Client: The target is a DUF465 domain-containing protein from Sphingopyxis.

Target sequence: MIFHPSFYRLTQLHRQLDDAERREARRRSVDPFRLLRLKTLKLVVKERLVALTLRSPALRPALAR

Starting nanobody: AVQLQASGGGFVQPGGSLRLSCAASGFISSIAAYGWFRQAPGKEREFVSAIDWSIGTAEYADSVKGRFTISRDNSKNTVYLQMNSLRAEDTATYYCARRDPSSYFPVSRYGGIVVWGQGTQVTVSS

Computed backbone of the complex, before any changes:
């Protein structure tokens, strides 16, 4: 699959989403749909990071044998 | 086009409960968010709650946290707002709304079109 981004890139994306969420929360006229979307995307990225950790290179070499 | 029909409003005593329904018809996108807003006489429309259709994450206004629960039913294309421990200040016309994001990844602005349903009246009075 061509959508298997590196752990580093997902970590950077999570930070970018967190920064955007904090910026939106500080606005005078907060957009609750934007907050919801940012929270949802952070959850999706976090779940992907956990999945990559569980399928680390240590697990892959053992399975290939 | 998407149409939203809100229902379930009524008269209830303080401390009571109501469940609002928002039925969506037309094209239904799994990437949409649905929300509830309310407007009391003489006040601006205010946010109550919203839910992401695909994942089910939810957001609530501080004034309703712990008392209201938003949910969805994919099989009925319907969003619900369970309202418990109702207070006089919850009296308002409640509106269902839908918003699509304009972009998903990475950090991008959500400038999707907001679709409004007809309102349903909730009156909390002794």
């Amino acid at each position: 699959m061509i959508f298997h981004p590196s752990f580093y890139r997902l970590t950077q994306l999570h930070r970018q989403l967190d920064d955007a969420e904090r910026r939106e929360a500080r606005r005078r006229s907060v957009d609750p749909f934007r907050l919801l979307r940012l929270k949802t995307l952070k959850l999706v990225v976090k779940e992907r990071l956990v999945a990559l950790t569980l399928r680390s290179p240590a697990l892959r070499p053992a399975l290939a044998r | 086009a998407v149409q939203l029909q809100a229902s379930g409003g009524g008269f209830v005593q303080p401390g009571g409960s109501l469940r609002l329904s928002c039925a969506a018809s037309g094209f239904i996108s799994s990437i949409a968010a649905y929300g509830w807003f309310r407007q009391a006489p003489g006040k601006e429309r205010e946010f109550v709650s919203a839910i992401d259709w695909s994942i089910g994450t939810a957001e609530y206004a501080d004034s309703v946290k712990g008392r209201f629960t938003i949910s969805r039913d994919n099989s009925k294309n319907t969003v619900y707002l369970q309202m418990n421990s109702l207070r006089a200040e919850d009296t308002a016309t409640y509106y269902c709304a839908r918003r699509d994001p304009s972009s998903y990844f990475p950090v991008s602005r959500y400038g999707g079109i907001v679709v409004w349903g007809q309102g349903t009246q909730v009156t909390v009075s002794s």

Consultant: The structures and outcomes here are all computed, with nothing measured in a lab.

Client: Round 1 is S108D, at a serine that makes a backbone hydrogen bond with target R34. What happens?

Consultant: It ranks about the same, so the starting design remains the parent. D108 has no steady partner, suggesting that the bond is dispensable.

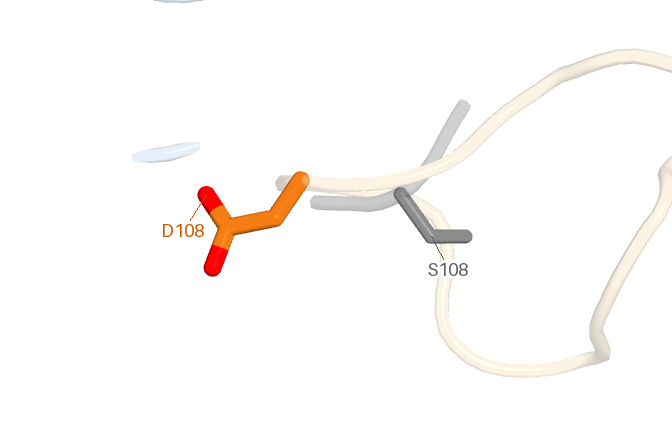
S108D, with the old side chain gray and the new one orange; target residues, blue in close-ups, are too distant to appear here. Only one of the repeated predictions is pictured each time, with dashes for its possible hydrogen bonds; the description keeps to bonds found in a majority of the models.

Client: Round 2 is R99I. The arginine forms a salt bridge with target D31 and rests against target F33.

Consultant: Computed binding goes down, and R99 stays. The variant cannot be placed reliably, perhaps because isoleucine lacks arginine's charge and reach.

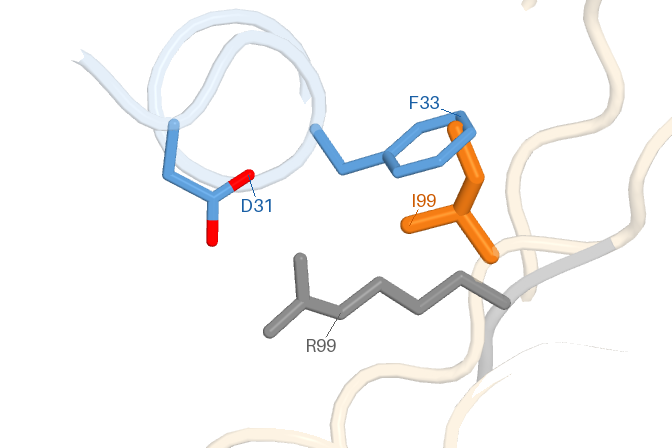
R99I laid onto the parent's pose, with target D31 and F33.

Client: What about round 3, Y34F? This CDR1 tyrosine only grazes target F33.

Consultant: It ranks far better and becomes the parent. F34 still hardly meets the target, but binder I31 gains contact with target R37, while binder Y104 and P106 gain backbone hydrogen bonds to target R37 and R34, respectively. Removing the hydroxyl may help indirectly, by letting the loops settle differently.

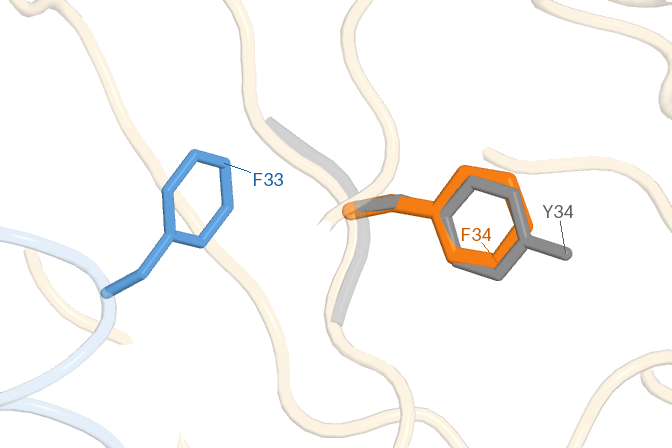
Y34F beside target F33.

Client: Round 4 is A33P+Y104P. Binder A33 touches target F33, and Y104 lies against target L41 besides bonding to R37.

Consultant: This is a far poorer predicted binder, with no dependable placement, and it is dropped. Proline restricts the backbone and removes its amide hydrogen, so either mutation could distort a binding loop.

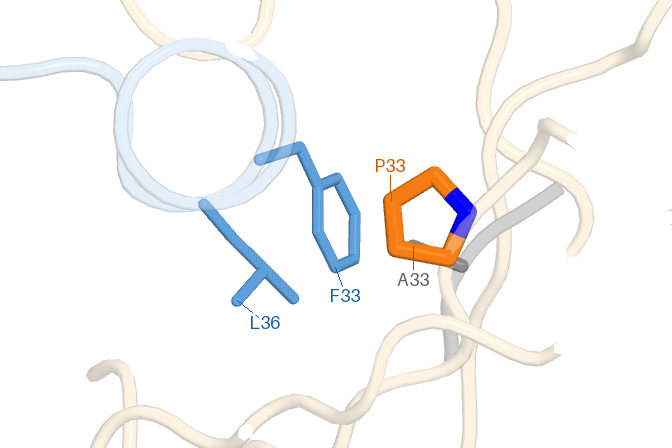
A33P with target F33 and L36.

Client: Round 5 is R99D, at the arginine contacting target D31 and F33.

Consultant: Computed binding falls sharply, and the parent stands. No convincing complex emerges. A short, negative side chain would plausibly repel D31 and cover less of F33.

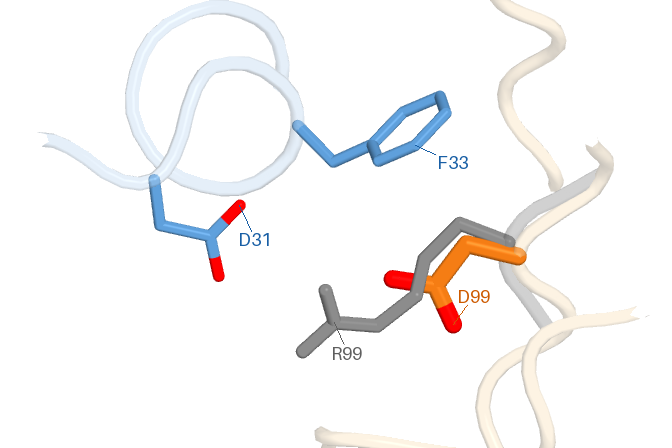
R99D laid onto the parent's pose, with target D31 and F33.

Client: Round 6 is A58W+R99L. A58 skims target L36 and K39, while R99 still meets target D31 and F33.

Consultant: The pair ranks far worse and is set aside, its position on the target uncertain. Losing arginine is the likely cause given the earlier rounds, though the bulky tryptophan could contribute.

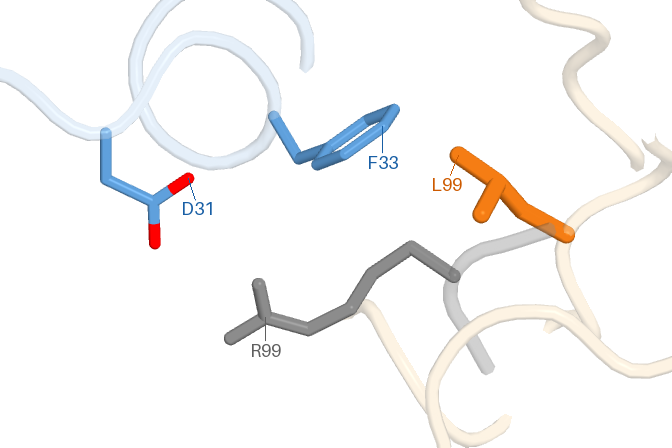
R99L with target D31 and F33.

Client: Round 7 changes that alanine alone, near target L36 and K39, with A58V.

Consultant: Computed binding is essentially unchanged, so alanine stays. V58 makes a backbone hydrogen bond with target K39, which brings no evident benefit.

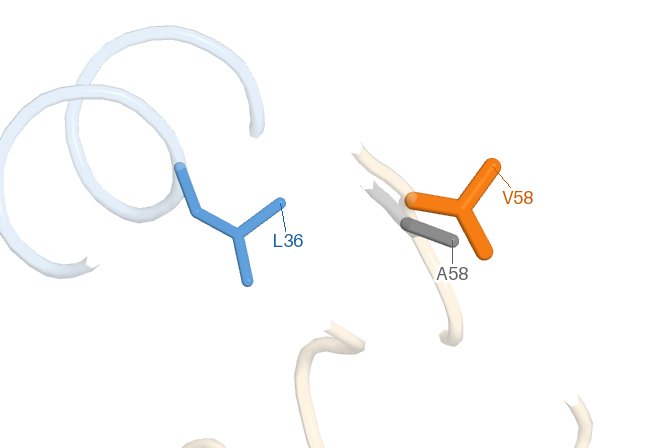
A58V beside target L36.

Client: Round 8 is I55R, at a CDR2 isoleucine lying against target T40 and V44.

Consultant: It ranks worse and is not kept. R55 retains both contacts and adds a salt bridge to target E47, and binder D52 now touches target L36. However, binder T57 loses its hydrogen bond to target T40. The new charge pair may not repay that loss and the cost of placing a charge beside a nonpolar patch.

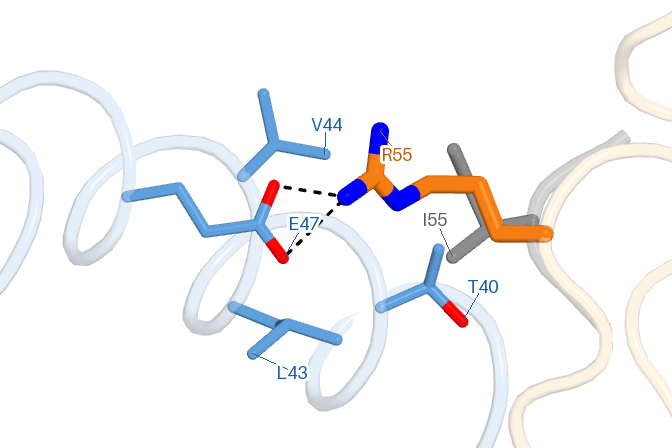
I55R with target T40, L43, V44 and E47.

Client: And round 9, I31W? The isoleucine touches target R37.

Consultant: That gives a poorer predicted binder, so I31 remains. Tryptophan still meets R37, but binder Y104 and F105 lose target L41, and P106 loses its bond to target R34. The large ring probably displaces CDR3.

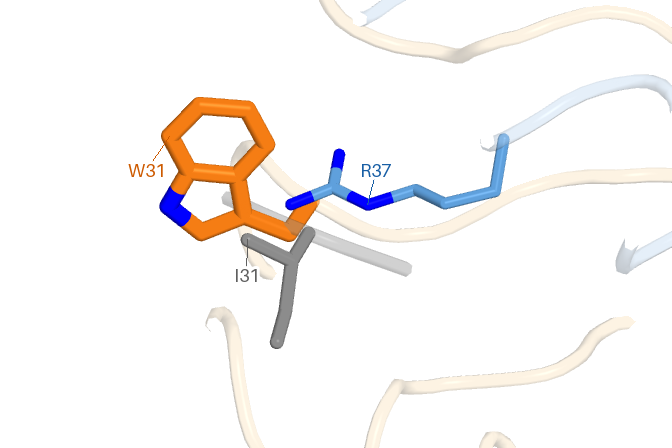
I31W beside target R37.

Client: Round 10 is P106D. Besides its backbone bond to target R34, the proline contacts target R37, L38 and L41.

Consultant: Computed binding goes up, making this the parent. D106 itself only brushes R37, but binder E59 gains contact with target L35, V107 with target L38, and Y110 makes a backbone hydrogen bond with target D31. Replacing the rigid proline may let CDR3 fit differently; no salt bridge from the aspartate explains the gain.

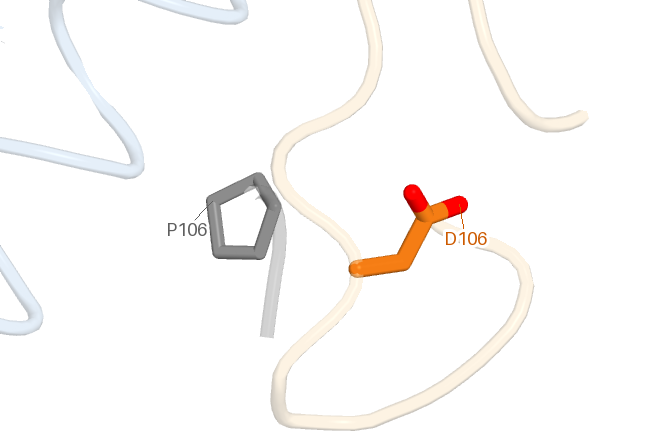
P106D, with the old binder laid onto the new pose and no target residue near enough to draw.

Client: Round 11 is I31T, again at the isoleucine against target R37.

Consultant: The ranking hardly moves, and the parent is retained. Threonine keeps the contact, so a compact, branched side chain seems sufficient where tryptophan was less well tolerated.

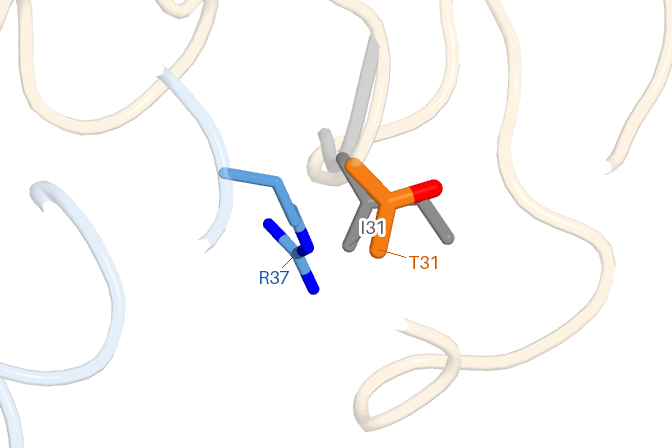
I31T beside target R37.

Client: Round 12 is I55V+R99I. I55 covers target T40 and V44, and R99 contacts target D31 and F33.

Consultant: It ranks far worse and is discarded. The prediction settles on no reliable arrangement. R99I was unfavorable alone, making it the main suspect, while valine's effect cannot be separated out.

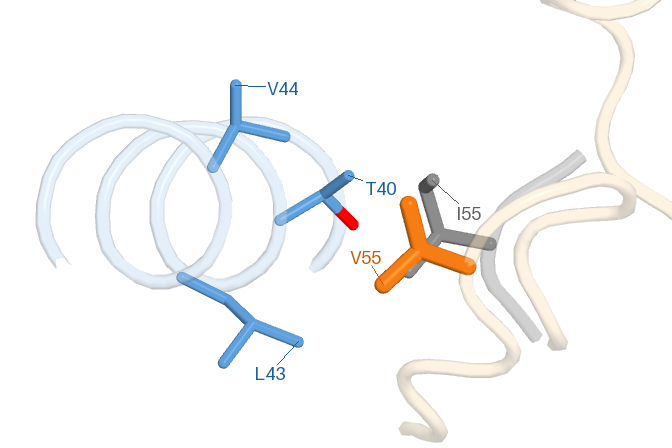
I55V with target T40, L43 and V44.

Client: Round 13 is A58G+R99L. In this parent, A58 has a backbone hydrogen bond to target K39, and R99 has the same partners as before.

Consultant: Computed binding drops steeply, so neither mutation is carried forward. Again there is no trustworthy complex. Glycine might loosen CDR2, but the common thread is that every variant lacking R99 ranks below its parent.

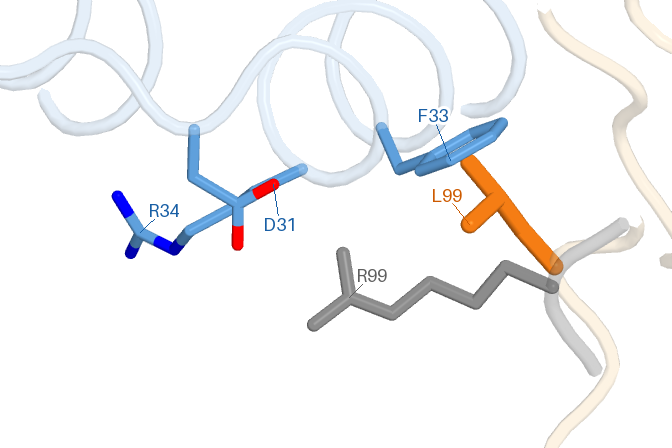
R99L laid onto the parent's pose, with target D31, F33 and R34.

Client: Round 14 is A58E+E59L. A58 has that bond to target K39. E59 forms a salt bridge with K39, touches target L35 and L36, and sits near the like-charged target E21.

Consultant: This is a better predicted binder and the new parent. E58 merely brushes target L36, while L59 nestles against target P32, L35, L36 and K39. Leucine probably suits this largely nonpolar patch and relieves repulsion from E21, outweighing the lost salt bridge. Neither mutation appears alone, though, so the credit belongs to the pair.

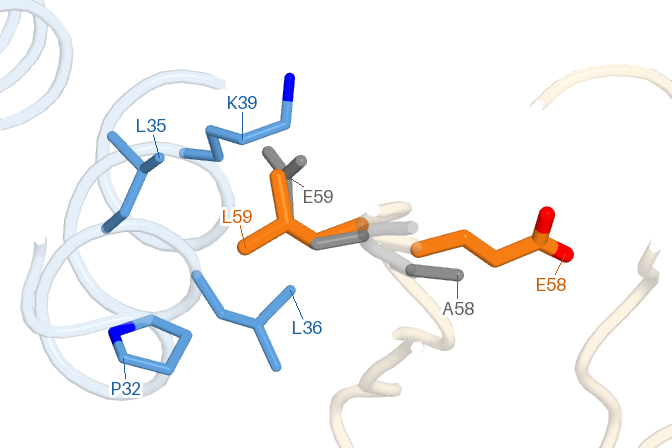
A58E+E59L with target P32, L35, L36 and K39.

Client: Round 15 is A50W. The alanine scarcely reaches target F33 and L36.

Consultant: It ranks worse, leaving the parent in place. W50 contacts target P32, F33 and L36, and binder P101 gains target F33 and R37. But the binder's framework F37 loses target P32 and F33, and I31 loses target R37. The added bulk seems to displace contacts that were already useful.

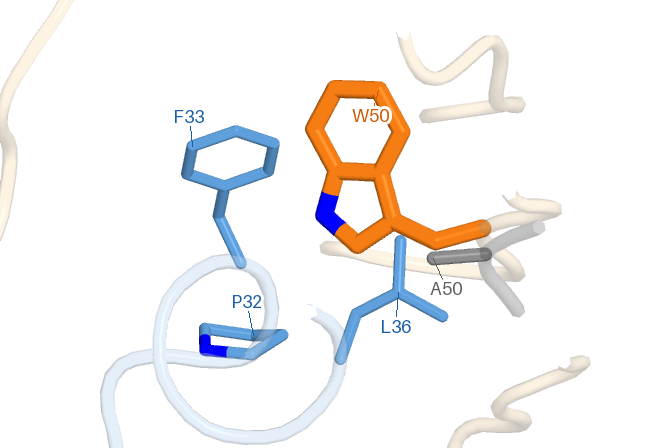
A50W with target P32, F33 and L36.

Client: Round 16 is I31T+A33E. Binder I31 rests on target R37, and binder A33 on target F33.

Consultant: Computed binding goes down, and the pair is not adopted. T31 makes a backbone hydrogen bond with target R37, and E33 forms a salt bridge with it while touching target F33 and L36. Meanwhile, binder L59 loses target K39, A97 loses target F33, and Y104 loses its bond to target R37. Since I31T was neutral in an earlier parent, glutamate crowding the F33 site is the likelier cause.

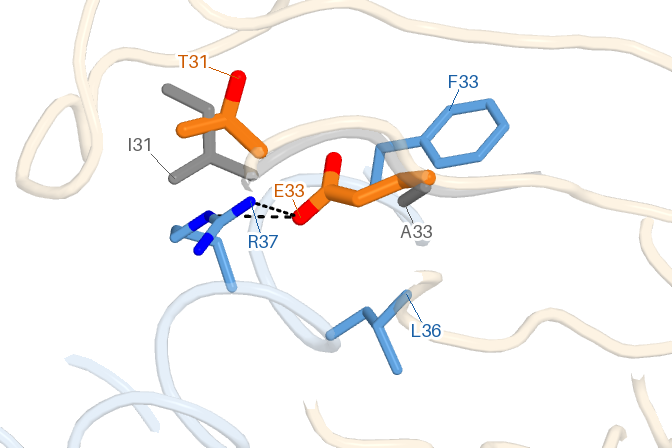
I31T+A33E with target F33, L36 and R37.

Client: Which design ranks best overall?

Consultant: The one from round 14, carrying Y34F+A58E+E59L+P106D. It ranks far better than the start, and its interface is predicted with confidence.

Final sequence: AVQLQASGGGFVQPGGSLRLSCAASGFISSIAAFGWFRQAPGKEREFVSAIDWSIGTELYADSVKGRFTISRDNSKNTVYLQMNSLRAEDTATYYCARRDPSSYFDVSRYGGIVVWGQGTQVTVSS

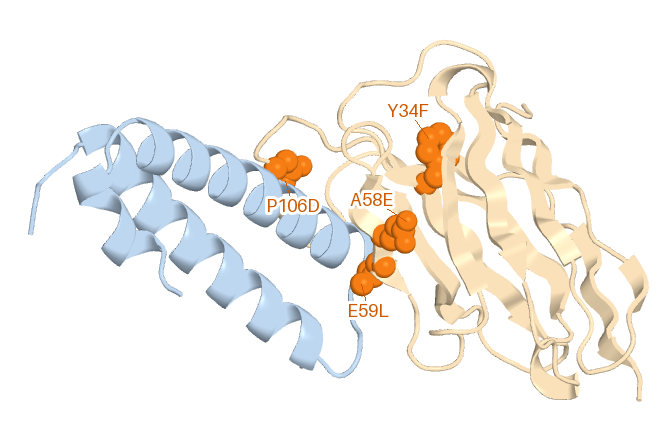
The whole final complex, with the target pale blue, the binder pale orange and side chains that differ from the start as orange spheres.

Client: What does this target want from a binder?

Consultant: The predictions favor a snug, mostly nonpolar fit along the target helix from P32 to V44. Binder A33, F37, F47, A97 and R99 surround target P32 and F33. Binder L59, favored together with E58, covers target L35 and L36, and I55 covers target T40 and V44. Polar contacts complete the fit, with binder D52 pairing with target R37, T57 with target T40, and R109 with target E24.

In the binder, arginine is favored at 99, although the final model shows only its F33 contact, so the D31 salt bridge may not be the whole reason. Phenylalanine at 34 and aspartate at 106 seem to help indirectly, in a design where Y104, V107 and Y110 make backbone hydrogen bonds with target R37, R34 and D31, respectively.

The predictions disfavor tryptophan at binder positions 31 and 50, arginine at 55, prolines at 33 and 104 together, and probably glutamate at 33. Extra bulk or a new salt bridge appears to be a poor trade here when it costs neighboring contacts.